Mutating a minibinder against a metal-sulfur cluster biosynthesis protein

The target was a metal-sulfur cluster biosynthesis protein from Opitutaceae.

Target sequence: MNTSPATPLPEPSSAPSSGSLPAAPSLADALRAAFRRVYDPEFGVSVEDLGLIYDIRVDAGGQVVIEMTLTSMYCPAGEVILAGVQSAAEAVPGITGAEVSLVWTPAWTPDRLSMEARRQLGWDDPPLRP

Starting binder sequence: GPDDEIEALAENIIELMERLRRQGYLDDDDFEELAEEFRERFEELRKQGKSFADYRELHKAFFLGILRRAMRYKRRKRRR

Every structure and binding outcome here was predicted by computation, and none was measured.

The first mutant, with the starting binder as the reference, was K60I, replacing a helix 3 lysine that lay against target F43. The short version for K60I: likely worse binding. The mutant could not be placed reliably on the target. A stiff, β-branched isoleucine may have lacked the reach of lysine or suited the helix less well.

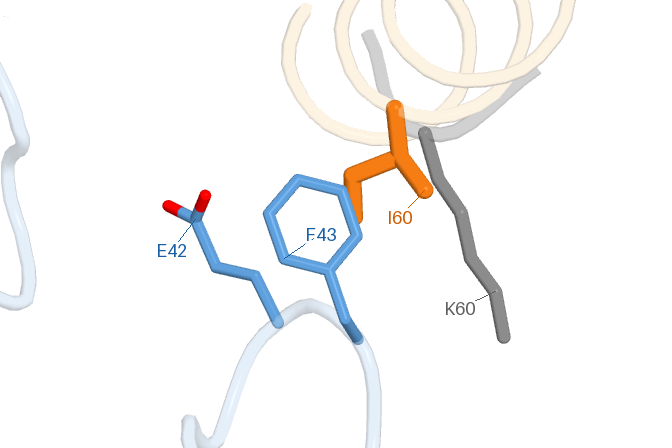
K60I near target E42 and F43, with the old side chain gray, the new one orange and target residues blue. Only one of the repeated predictions is pictured each time, with dashes for its possible hydrogen bonds; the description keeps to bonds found in a majority of the models.

H59K replaced a helix 3 histidine that touched and hydrogen-bonded to target E42. In this binder, H59K was predicted to reduce binding. No dependable complex emerged. Although lysine complements glutamate in charge, the compact histidine ring may have fitted better.

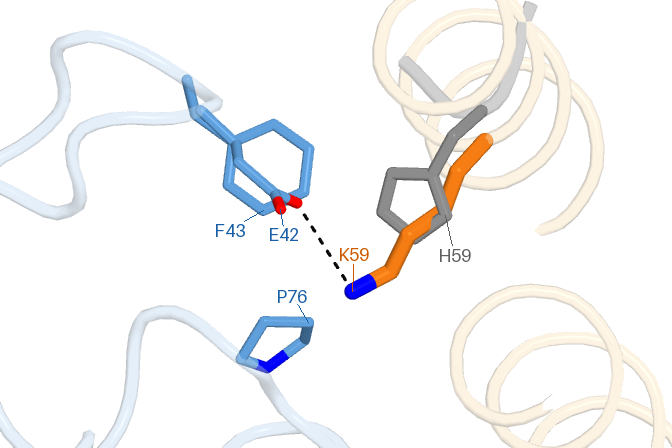
H59K near target E42, F43 and P76.

R19H changed a helix 1 arginine that hydrogen-bonded to the backbone of target T71 and W108. Once R19H was introduced, the modelled interaction persisted at about the same strength. Histidine kept the bond to W108 but not to T71, suggesting that the latter was dispensable. The mutation was not kept.

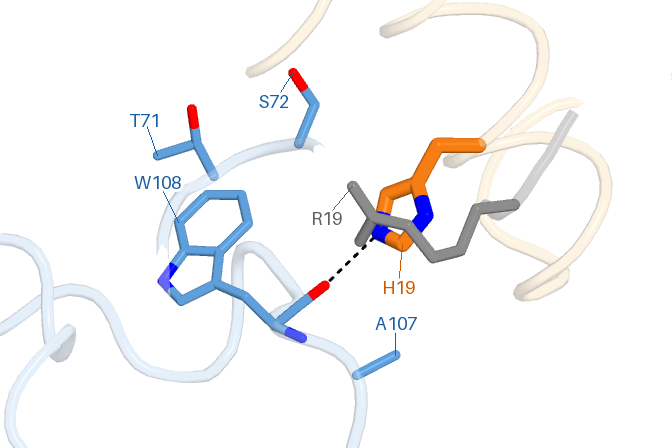
R19H beside target T71, S72, A107 and W108.

L9M altered a helix 1 leucine that only grazed target P76. Its predicted effect on binding, judged against the reference, was neutral. Methionine made no lasting target contact, which probably explained the tolerance. Elsewhere, binder N12 gained a hydrogen bond to target S72 and binder K60 one to the backbone of target E42, while binder H59 lost its bond to E42. The reference stayed as it was.

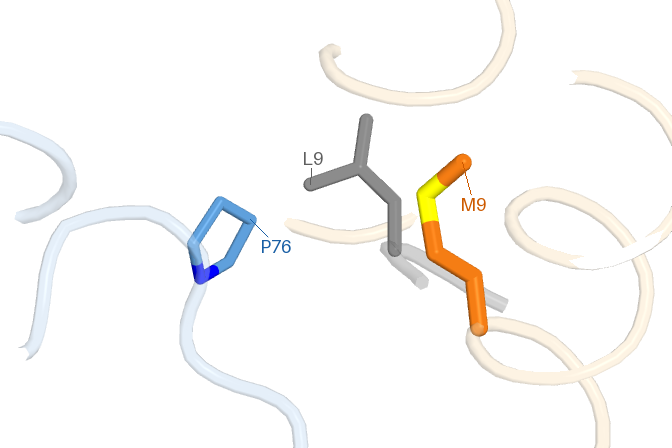
L9M near target P76.

A8G/Y25N changed a helix 1 alanine that brushed target Y74 and a loop tyrosine that rested on target T109, P110 and D111, hydrogen-bonding to D111. The short version: likely much worse binding. The mutant had no well-defined bound position. Losing the aromatic ring and loosening the helix with glycine were both plausible causes.

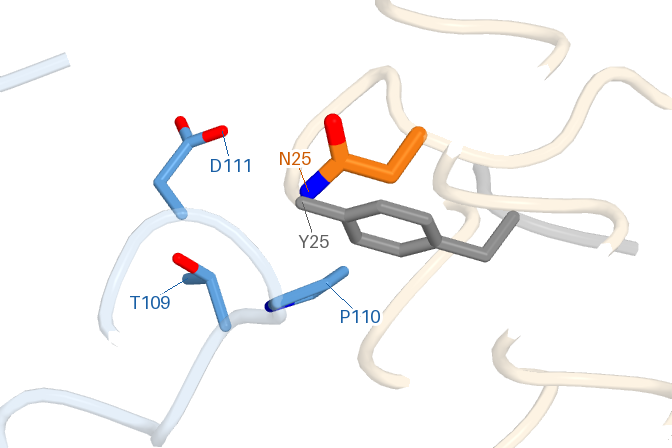
Y25N beside target T109, P110 and D111.

R68Y replaced a helix 3 arginine lying against target W123. In this binder, R68Y reduced predicted binding. Its placement was too uncertain to assign contacts. A flexible, cationic arginine can lie along a tryptophan ring, an arrangement that tyrosine perhaps could not reproduce.

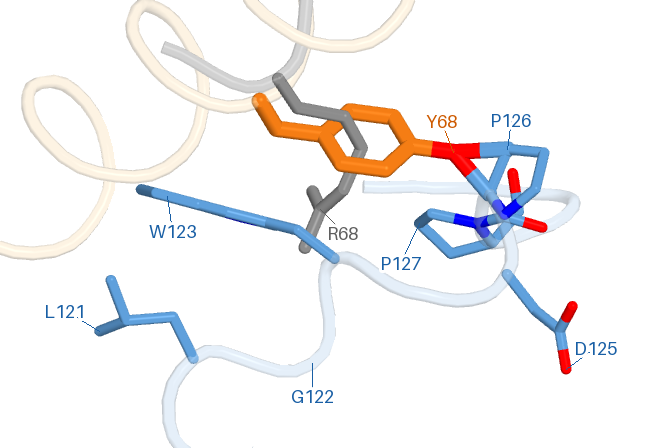
R68Y near target L121, W123 and D125.

N12E/K74M changed binder N12, which touched target Y74 from helix 1, and binder K74, which formed a salt bridge to target D111 from helix 3. Once both were introduced, the modelled interaction weakened. No reliable binding geometry was found. The cost could have come from removing the salt bridge, adding negative charge near an acidic target surface, or both.

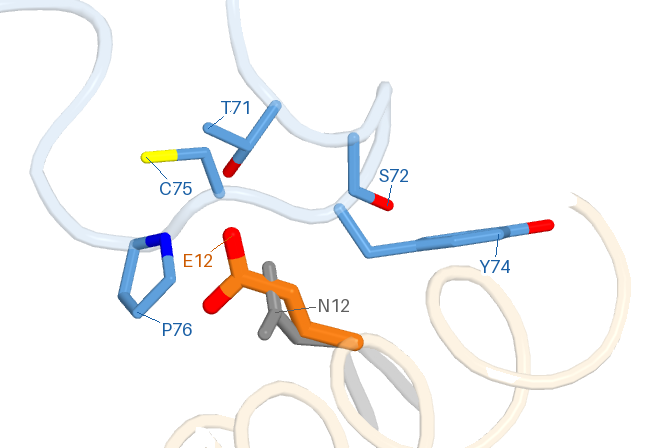
N12E, overlaid on the earlier design's pose, near target S72, Y74 and C75.

R76E/R80Q replaced arginines in helix 3 and the binder's tail, neither in regular contact with the target. The computed effect on binding was neutral. The new residues also stayed clear of the target, so charge there seemed unimportant. Binder N12 again gained a hydrogen bond to target S72, and binder H59 lost its bond to target E42. The pair was not carried forward.

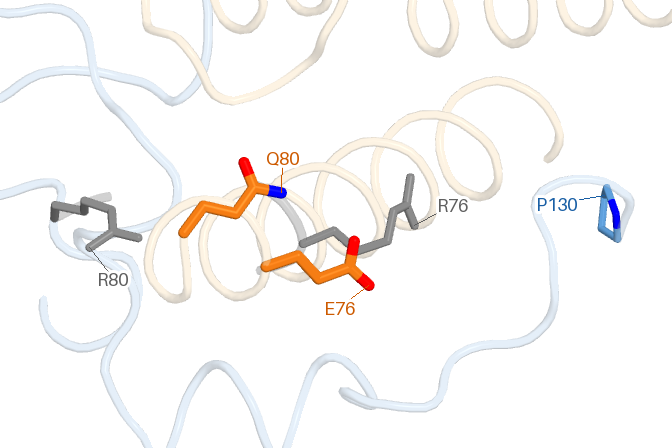
R76E/R80Q with target P130.

N12M put methionine in place of the binder asparagine touching target Y74. The short version for N12M: likely no change. Methionine reached target C75 and P76 as well as Y74, but the wider nonpolar contact apparently brought no net benefit. The starting binder remained the reference.

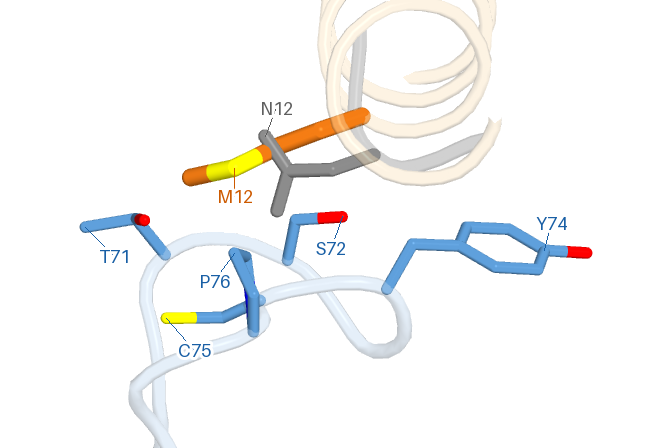
N12M beside target Y74, C75 and P76.

Y25V/R68A shortened the binder tyrosine on target T109, P110 and D111 and the binder arginine on target W123. In this binder, the pair sharply reduced predicted binding. No convincing complex formed. The small side chains probably left both patches poorly covered, though their separate shares of the loss were unknown.

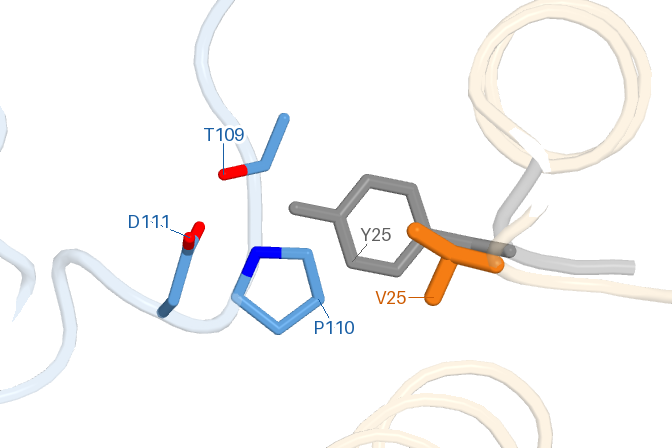
Y25V beside target T109, P110 and D111.

Q23L changed a helix 1 glutamine in glancing contact with target A107, W108 and T109. Once Q23L was introduced, the modelled interaction strengthened, and this mutant became the reference. Leucine only skimmed T109. Binder N12 gained its hydrogen bond to target S72, but neutral mutants had shown that too, so the contacts did not explain the gain. Leucine may have steadied the helix.

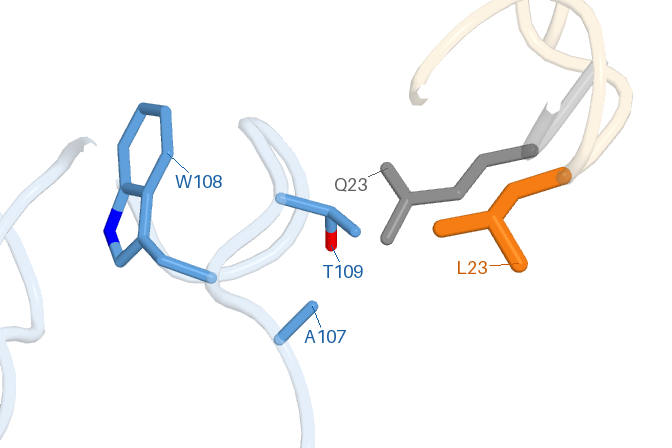
Q23L near target A107, W108 and T109.

F63Q/R68D changed the helix 3 phenylalanine that sat against target F43 and T71, along with the arginine on target W123. The predicted effect on binding, judged against the new reference, was a large reduction. The mutant could not be positioned with confidence. Glutamine gave up an aromatic surface, while aspartate brought a short, negative side chain near W123 and target D125, and either could have been costly.

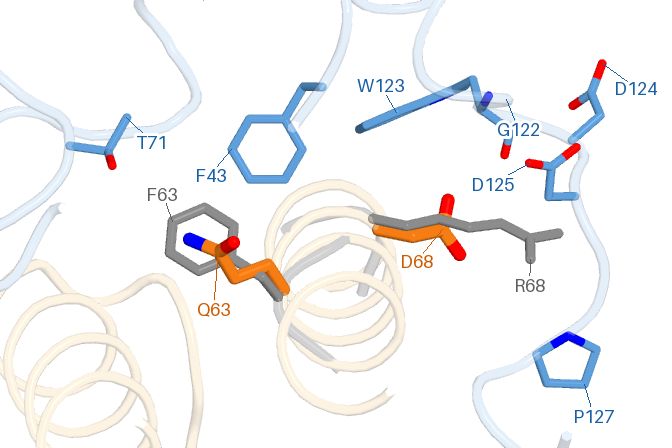
F63Q/R68D, overlaid on the earlier design's pose, near target F43, T71, W123 and D125.

L9E put an acid in place of the binder leucine that grazed target P76. The short version for L9E: likely better binding. Glutamate made only the same faint contact, while binder N12 settled against target S72. Since methionine here had been neutral, a polar residue may have suited this peripheral site, but its own contacts offered no explanation. L9E joined Q23L in the reference.

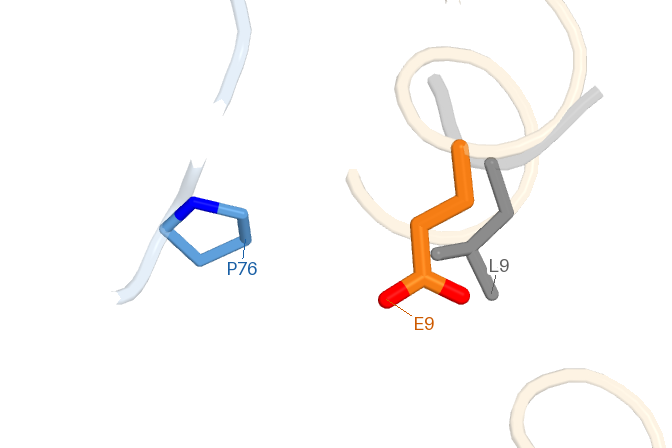
L9E near target P76.

N12A trimmed the binder asparagine, which by now touched target S72 and Y74 and hydrogen-bonded to S72 and the Y74 backbone. In this binder, N12A did not appreciably alter predicted binding. Alanine lost the bonds but still touched Y74. Binder E11 and E15 also closed onto that ring, perhaps compensating, while binder E9 came near the like charge of target E42. N12 was retained.

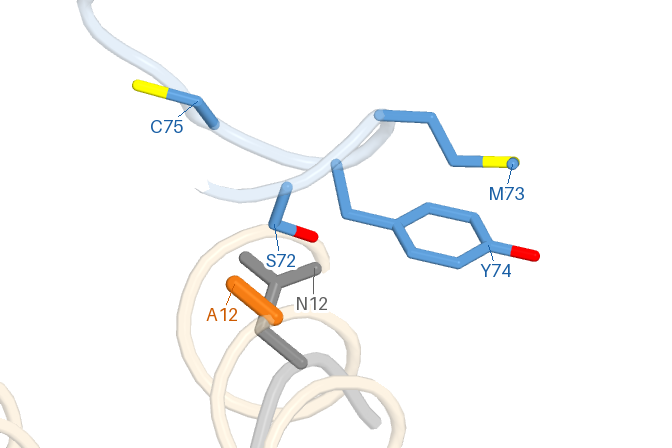
N12A beside target S72, M73, Y74 and C75.

H59R replaced the binder histidine hydrogen-bonded to target E42. Once H59R was introduced, the computed interaction weakened. Arginine did form a salt bridge with E42, so that contact alone did not account for the loss. Together with H59K, this suggested that long, positive side chains fitted the site poorly. Histidine stayed.

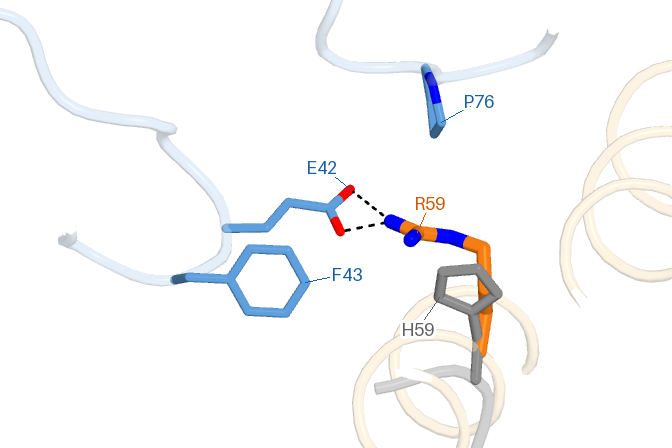
H59R near target E42, F43 and P76.

A8M/M71L changed binder A8 in helix 1, now resting on target Y74, and binder M71 in helix 3, resting on target P110. The predicted effect on binding, judged against the reference, was an improvement. M8 stayed on Y74, while L71 touched target R118 and W123 as well as P110. Fuller nonpolar packing at either site could have been responsible, and both mutations entered the reference together.

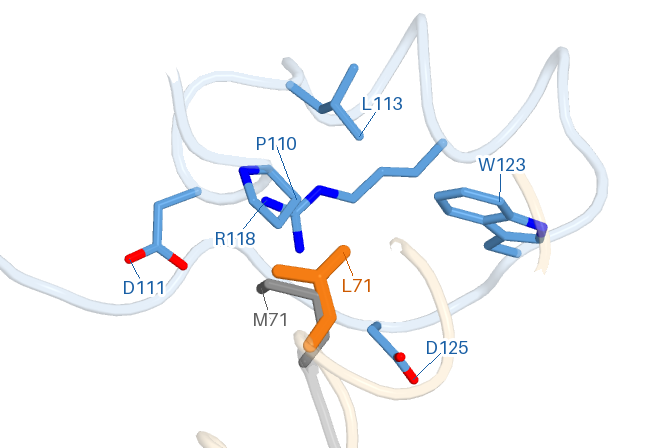
M71L among target P110, R118 and W123.

L64F enlarged a helix 3 leucine nestled against target F43, L121 and W123. The short version for L64F: likely worse binding. Phenylalanine touched the same residues, but binder K60 lost its packing and backbone hydrogen bond with target E42, while binder R75 gained a bond to the backbone of target P126. The larger ring may have nudged helix 3 out of position. Leucine was kept.

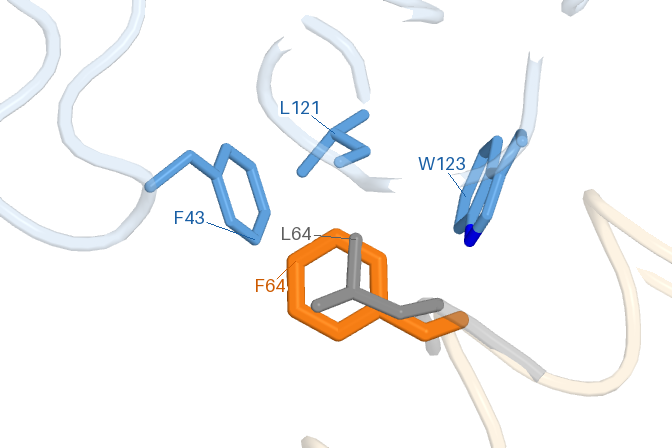
L64F against target F43, L121 and W123.

The best design overall was A8M/L9E/Q23L/M71L. It was predicted to bind far better than the starting binder, with a confidently modelled interface.

Final binder sequence: GPDDEIEMEAENIIELMERLRRLGYLDDDDFEELAEEFRERFEELRKQGKSFADYRELHKAFFLGILRRALRYKRRKRRR

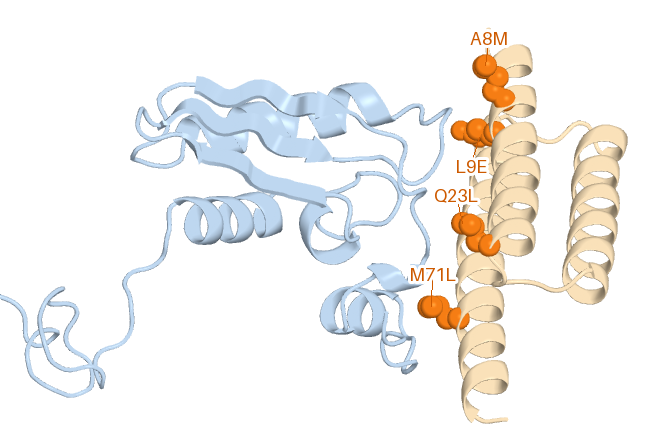
The final complex, with the target pale blue, the binder pale orange and the side chains that differ from the start as orange spheres.

The predictions favored a binder that laid a nonpolar face of helix 3 across target F43, W108, P110, L121 and W123. That face used an aromatic F63 and leucines at 64, 67 and 71, with R68 alongside target W123. Beside target E42, the preferred binder residues were a compact, hydrogen-bonding histidine at 59 and a flexible lysine at 60. In the binder's loop, Y25 covered target T109, P110 and D111 and appeared worth preserving, although it, like F63, was only changed alongside another residue.

On helix 1, the favored design placed M8 against target Y74, with E9 and L23 at the margins. Binder positions 12 and 19 supplied hydrogen bonds but had some latitude, accepting methionine or alanine at 12 and histidine at 19. The predictions argued against lysine or arginine at binder position 59, isoleucine at 60, and aromatic bulk at 64 or 68. They were least favorable to paired mutations that removed the ring of Y25 or F63.